# A nanobody against a bacterial 2-iminobutanoate/2-iminopropanoate deaminase

The binder covers a patch of helices and adjoining loops on its target, a bacterial 2-iminobutanoate/2-iminopropanoate deaminase. Nonpolar side chains lie among charged and polar ones on this surface, which the 123-residue nanobody meets mainly through its three binding loops, CDR1, CDR2 and CDR3.

Target sequence: MKNIKITCKNAPKAIGPYSHAVEASGKLLFVSGQLPVDPKTNKFVARGIVEQTQQALMNAKAILKTAGYELTDICKTTVFLSDIQNFTAMNQVYAEILGEVNPARSAFEVANLPLGALVEIELIASK

Starting nanobody: QVQLQESGGGLVQAGGSLRLSCTASGRTSSLFSVGWFRQAPGKEREFVATVYRRVNDADYADSVKGRFTISRDNAKNTVYLQMNSLKPEDTAVYYCAAKGLLSTLGPDEYDYWGQGTQVTVSS

Predicted structure:
């Protein structure tokens, strides 16, 4: 089953690496929120937002691969930030990795993240 | 797939300055970050600085903040490390390293490494 991107002319234009909606009817995979933890050492990545975003997305990618999914199967992401001032840098990394996939997305600031992380990313895939 | 070549090492007096260069060749469009590590005799290799290929940001080790500046010129596939106010403790072999965008390696493990360039700071 193919994920279908929906664009609505009567809604505000999407101004980022996301779709207004994604219609998915395949087998669902729910991926737990990924913290920027080094999978080899199991230690927190004590670096800035750019490194943490890349690590969180690669952790999610590894989980997708284990389940027989690919990045192109992602239909929804949620990005949690500890500081909204990090949005632009997070979004640049996100766009490099997921900009051709364009899942539906929410991104927003939360009070705190585990381990003092700057970012956590959860996602849903379907195929 | 990516080769890294360092240059600019040498002997310099304490308090002096030196500029290292790292030129990347091969499939450089797939890179996420390029950074510098250093290893003094009898010590473990340590992180110095990193810069990101498509995001205007950089990270530094605490021991070099305010003295070293990393920068990039994507058109030349080159990353620079400007080292100012050098101390004898900065004496080491400096290695350029690069990580791919889709690399699953952690922050201190890199996909590609240069051969290293010696920096010696005399008192």

All structures and outcomes here come from computation, not from measurement. Residues are numbered sequentially along each chain, without an antibody numbering scheme. Each candidate carries binder substitutions made on the current lead, the best design so far, and is compared with it.

## CDR2 and the target's charged residues

Q: What would you expect if Y52K and E109Q were applied to the starting nanobody?

A: Expect far weaker predicted binding. In CDR2, Y52 rests against target V50 and hydrogen-bonds to target E51, while E109 in CDR3 forms a salt bridge with target K40. Lysine removes the ring and glutamine removes the charge. Either loss could matter, but the candidate cannot be placed reliably on the target, so its new contacts are unknown.

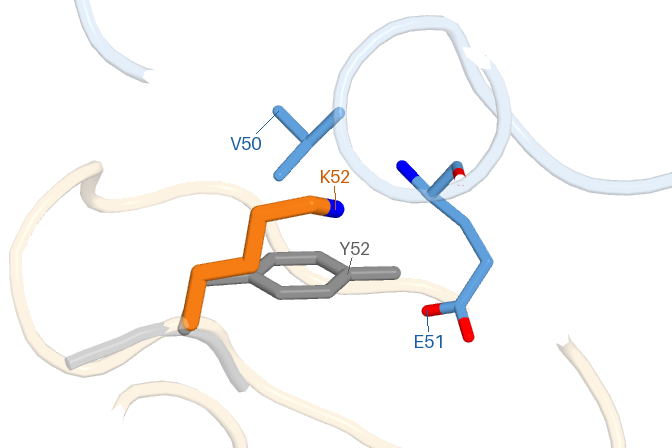
Y52K laid onto the earlier pose near target V50 and E51, with the old side chain gray, the new one orange and target residues blue. Only one of the repeated predictions is pictured each time, with dashes for its possible hydrogen bonds; only those that persist from model to model count as bonds in the text.

## CDR3 at the target loop, with CDR1 on the helices

Q: Would G106N with D108E be considered an affinity-maturing change?

A: No, the pair sharply erodes predicted affinity. Binder G106 only grazes target D38 and Q55, and binder D108 pairs with the positive charge of target R47. No dependable binding arrangement emerges for the candidate. Glutamate keeps the negative charge, so added size at one or both positions is a plausible cause.

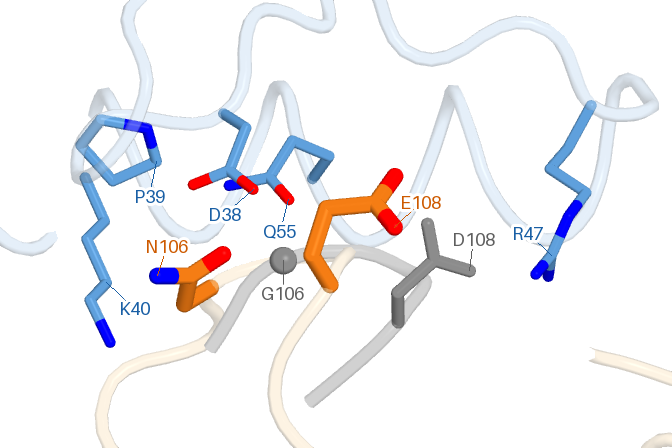
G106N and D108E laid onto the earlier pose beside target D38, K40, R47 and Q55.

Q: Could F32Y and G106H cost the binder some of its grip?

A: Yes, the modelled grip loosens greatly. F32 in CDR1 nestles among target V50, E51, Q54 and V93. Tyrosine brings a hydroxyl into that partly nonpolar site, while histidine puts a ring where glycine has no side chain. The complex becomes too uncertain to read, and the two effects cannot be separated.

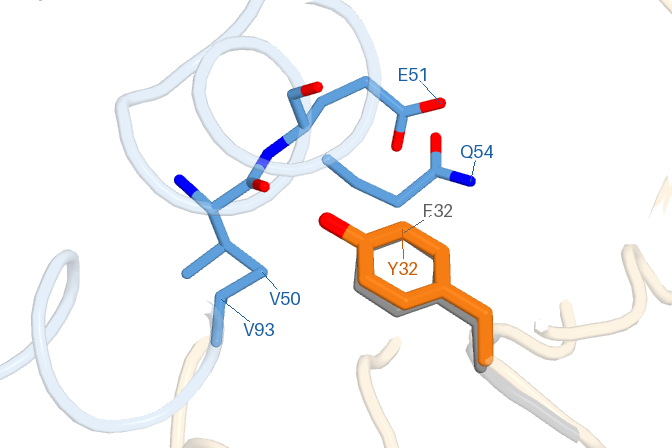
F32Y laid onto the earlier pose among target V50, E51, Q54 and V93.

Q: Does the G106R candidate bind more tightly than the current lead?

A: No, it is predicted to bind far less tightly. Although glycine hardly meets target D38 and Q55, replacing it with arginine is enough to leave no convincing complex. Every candidate that enlarges binder position 106 fares badly, suggesting that CDR3 needs either the space or the backbone freedom glycine provides. The starting design remains the current lead.

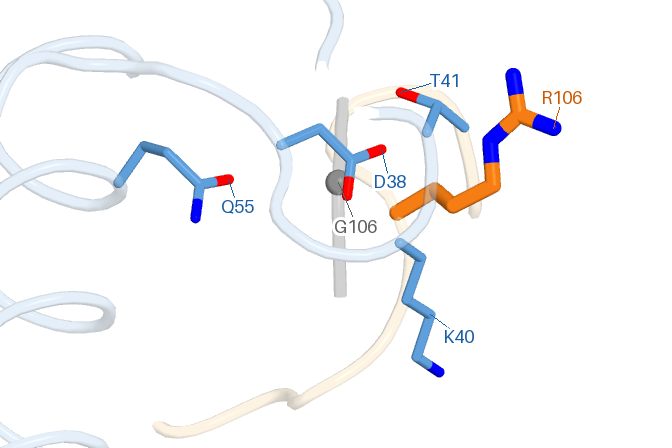
G106R near target D38, K40, T41 and Q55.

## CDR2 and CDR3 across the loop and helices

Q: Is the candidate with Y52F and P107F a poorer binder than the current lead?

A: No, it is a better binder in the prediction and becomes the current lead. Binder P107 lies against target D38, V45 and R47. F107 keeps these neighbours and also reaches target P36, E51 and Q55, and its backbone hydrogen bond moves from R47 to D38. The larger ring plausibly fills space between the target's loop and helix.

Binder F52 gives up the hydrogen bond to target E51 but rests against both V50 and E51. Elsewhere, binder T104 meets target M58. The gain comes despite binder K99 losing its salt bridge to target E51 and binder D59 now lying near that like charge.

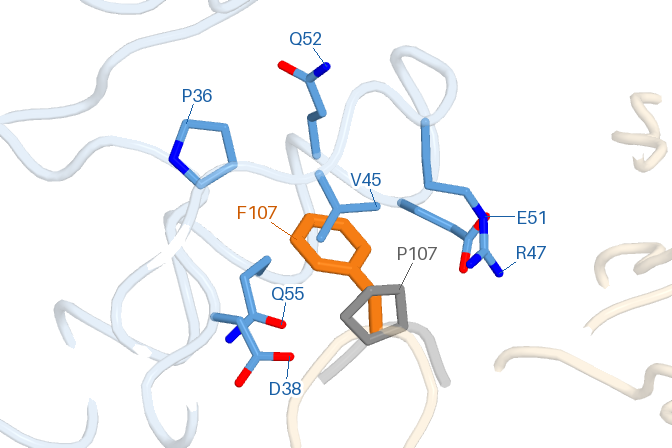
P107F among target P36, D38, V45, R47, E51 and Q55.

Q: Is L102F deleterious to binding?

A: No, it is about neutral for predicted binding and is not carried forward. Binder L102 sits against target M58 and I97. Phenylalanine keeps both and reaches target L71, while binder T104 loses contact with M58. This nonpolar patch seems to accept a larger side chain without rewarding it.

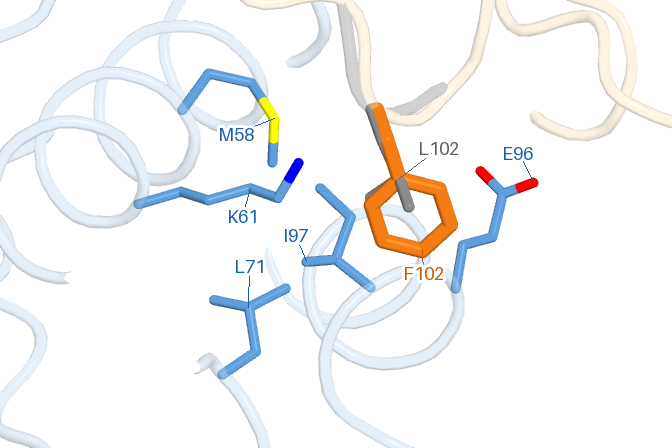
L102F beside target M58, L71 and I97.

Q: What would you expect from F107P?

A: Expect weaker binding, according to the model. Proline still touches target D38, V45 and R47, but gives up P36, E51, Q55 and the backbone hydrogen bond to D38. Binder T104 also leaves target M58. Because binder F52 stays in place, this reversal isolates a benefit of F107, which the current lead keeps.

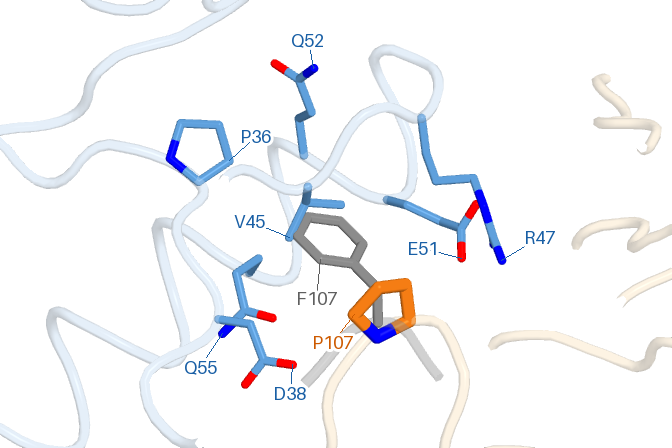
F107P among target P36, D38, V45, R47, E51 and Q55.

Q: Would F52Y, D59T and L101R together mature affinity?

A: No, computed affinity falls steeply, and no trustworthy placement remains. F52Y restores the starting residue beside target V50 and E51. Binder D59, though near E51, forms a salt bridge with target R47 and a hydrogen bond to the backbone of target G48; threonine cannot supply its charge. Binder L101 lies against target E96 and I97, with a backbone hydrogen bond to Q54. Arginine might pair with E96 but probably suits I97 poorly. No single substitution can be blamed.

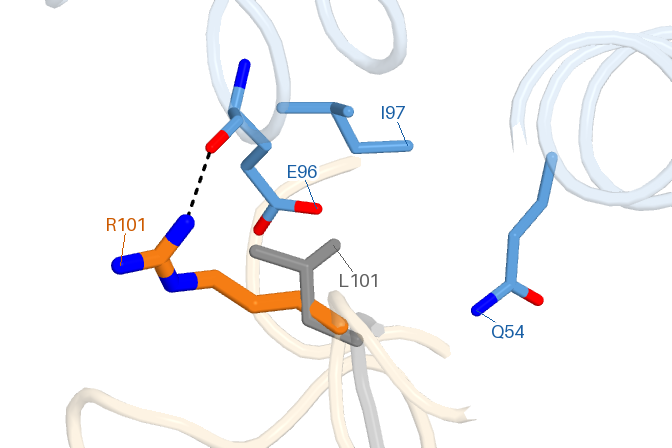
L101R near target Q54, E96 and I97.

Q: Could L102M, F107V and E109W cost the binder some grip?

A: Yes, the predicted grip loosens, so the current lead stands. Binder M102 keeps target M58 and I97 and adds L71. Binder V107 retains the backbone hydrogen bond to target D38, but its packing shrinks to V45 and R47. Binder W109 touches target K40 without a salt bridge. Binder D57 also loses target V50, and binder D59 its bond to target G48. Reduced coverage at 107 fits the proline result, though the other losses may contribute.

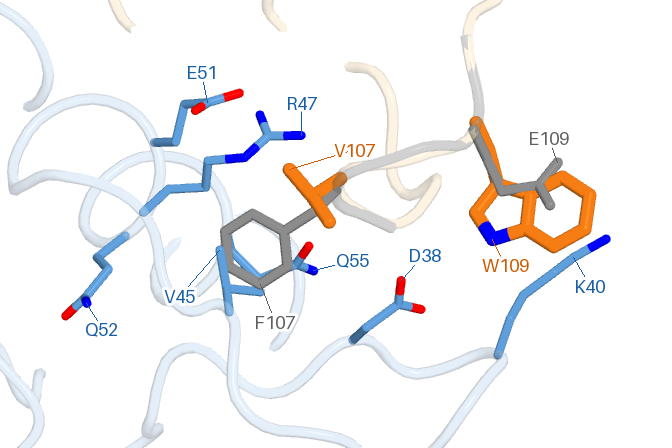
F107V and E109W near target D38, K40, V45 and R47.

## The edges of the interface

Q: Does the candidate with R54K, D57M and L105G bind more tightly than the current lead?

A: Yes, it is predicted to bind more tightly, and all three substitutions are carried forward. Binder K54 still touches target E96 but lacks arginine's salt bridge. Binder M57 replaces a carboxylate against target V50 with a nonpolar chain, a more natural partner for valine. Binder L105 skims target Q55, whereas G105 skims P39. Meanwhile binder F107 gains contact with target Q52 and a backbone hydrogen bond to Q55. Better-matched chemistry or a relaxed CDR3 could explain the gain, but neither is tested alone.

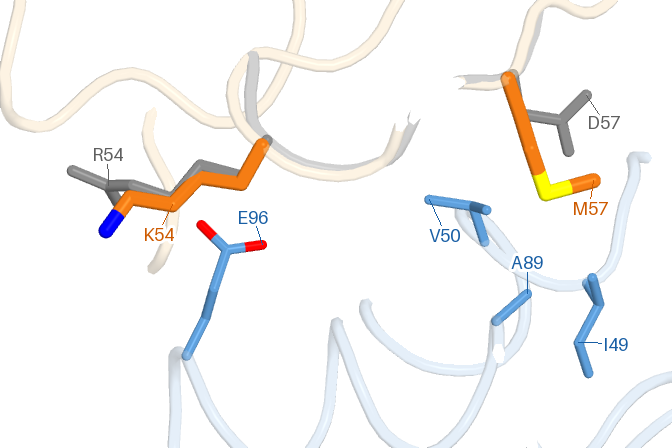
D57M and R54K near target I49, V50, A89 and E96.

Q: Is the Y110W candidate a poorer binder than the current lead?

A: No, it is modelled as a better binder and becomes the current lead. Both rings only brush target R47 and E51, so direct contacts do not explain the result. Binder K99 gains a hydrogen bond to target Q54, and binder F107 trades its backbone hydrogen bond to target Q55 for one to R47. Tryptophan may therefore act by adjusting how CDR3 sits.

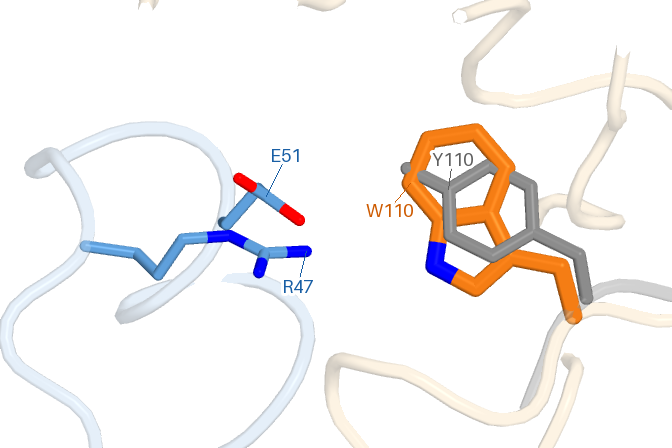
Y110W beside target R47 and E51.

## Around target Q54 and I97

Q: Is L101K deleterious to binding?

A: Yes, it is predicted to be deleterious and is not kept. Binder K101 preserves the backbone hydrogen bond to target Q54 and the contact with E96, but loses I97 and gains no salt bridge. Binder L102 also leaves target I97, and binder F32 leaves target E51. Covering the isoleucine appears to matter more than offering the nearby glutamate an opposite charge.

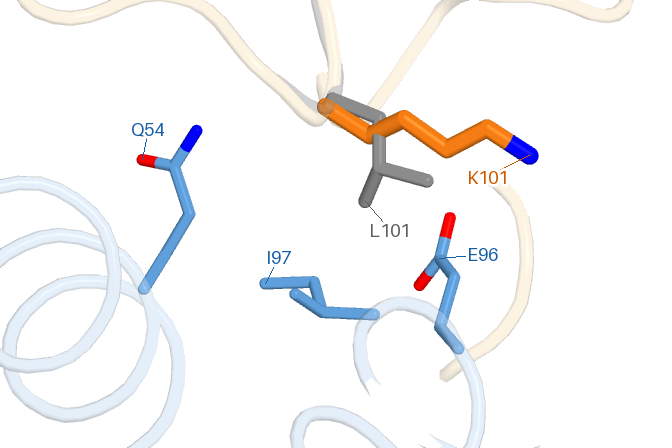
L101K near target Q54, E96 and I97.

Q: What would you expect if F32S and T104S were applied together?

A: Expect much weaker predicted binding, with no well-defined complex. Serine is too small to replace the binder F32 ring across target V50, E51, Q54 and V93. Binder T104 has only glancing contact with target P39 and M58, making the lost ring the likelier cause, though that is an inference.

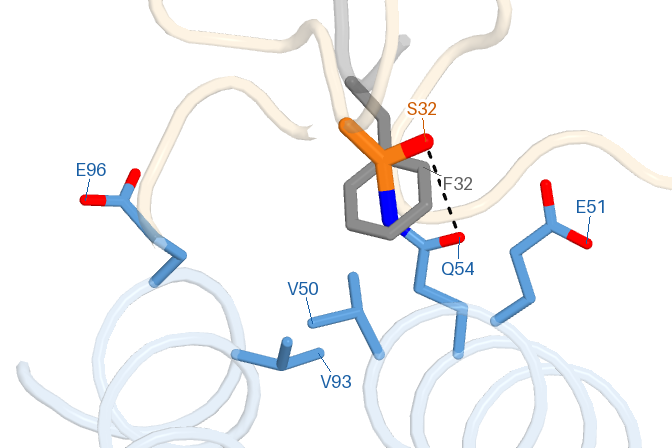
F32S among target V50, E51, Q54 and V93.

Q: Would F52Y, L101D and S103T count as affinity maturation?

A: No, they severely erode modelled affinity, and the binder shifts on the target. Binder Y52 regains its hydrogen bond to target E51, but binder D101 has no lasting contact, perhaps because aspartate is repelled by target E96 and mismatched with I97. Binder T103 touches target I97, and its backbone hydrogen bond goes to K61 instead of Q54. Both backbone links to target Q54 are thus gone.

Binder F32 exchanges target E51 and Q54 for E96, and binder M57 leaves target V50. A salt bridge from binder K54 to target E96 and contact between binder V55 and target A89 evidently do not compensate.

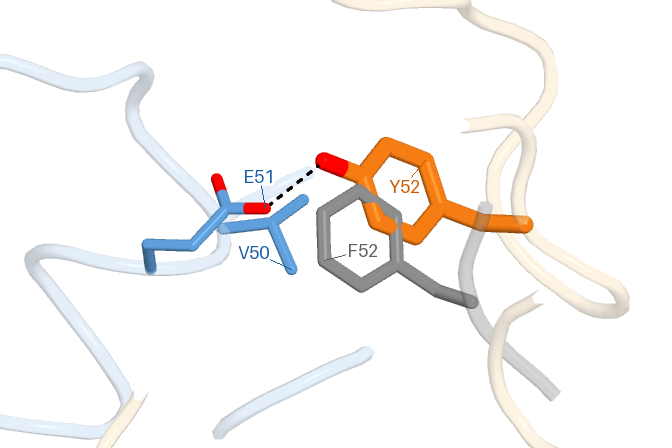
F52Y beside target V50 and E51.

Q: Could K99V, S103I and F107L loosen the binder's grip?

A: Yes, the computed grip loosens drastically, leaving the binding position unresolved. Valine cannot make the side-chain hydrogen bond from binder K99 to target Q54. Isoleucine may disturb the backbone bond from binder S103 to the same glutamine, and leucine offers less surface than F107 between the target's loop and helix. Their individual shares are unknown.

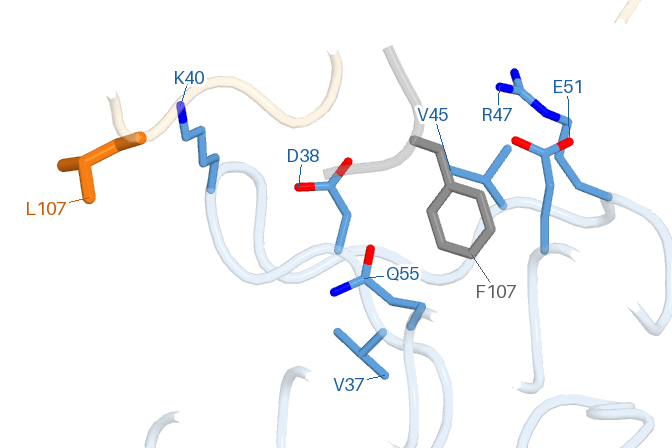
F107L laid onto the earlier pose near target D38, V45, R47, E51 and Q55.

Q: Does the candidate with F32S, L102M and W110Y bind more tightly than the current lead?

A: No, far less tightly in the prediction, which yields no credible complex. F32S again removes the ring from target V50, E51, Q54 and V93, and W110Y undoes an earlier gain near target R47 and E51. Methionine at binder position 102 keeps target M58 and I97 in an earlier candidate, so it seems the least likely cause.

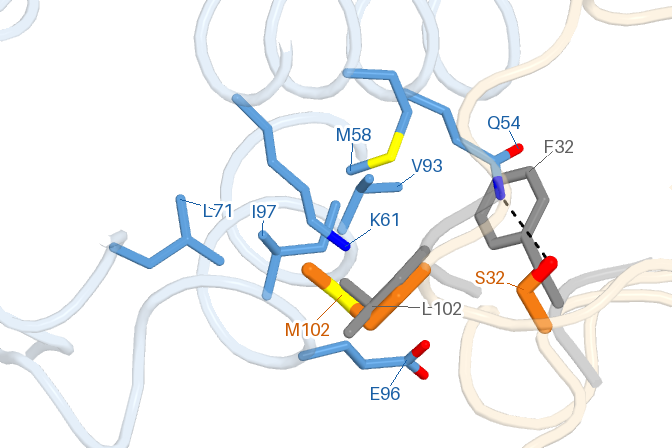
L102M and F32S near target Q54, M58, L71, V93 and I97.

## The whole interface

The best design carries Y52F, R54K, D57M, L105G, P107F and Y110W. Its interface is modelled with confidence, and it is predicted to bind far better than the start.

Final nanobody: QVQLQESGGGLVQAGGSLRLSCTASGRTSSLFSVGWFRQAPGKEREFVATVFRKVNMADYADSVKGRFTISRDNAKNTVYLQMNSLKPEDTAVYYCAAKGLLSTGGFDEWDYWGQGTQVTVSS

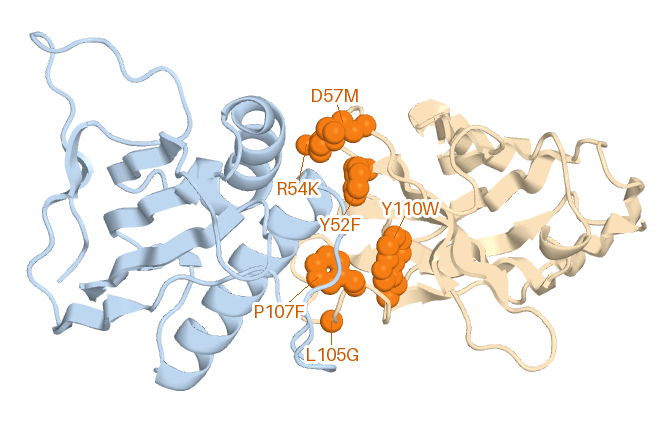
The final complex, with the target pale blue, the binder pale orange and side chains that differ from the start as orange spheres.

The predictions favor aromatic rings at two binder positions: F32 against target V50, E51, Q54 and V93, and F107 between the target's loop and helix. They also favor nonpolar cover for target I97 and M58, with leucine at binder position 101 and leucine or phenylalanine at 102. Around these, binder K99 and the backbone at 101 and 103 hydrogen-bond to target Q54, while binder D108 pairs with target R47.

Binder G106 and W110 are preferred despite making little contact. Nonpolar binder residues F52, V55 and M57 surround target V50, although the separate value of F52 and M57, like that of K54 and G105, is untested. The predictions argue against enlarging binder position 106, shrinking 107 or placing a charge at 101. On the evidence of combined substitutions only, they also discourage replacing F32 or S103.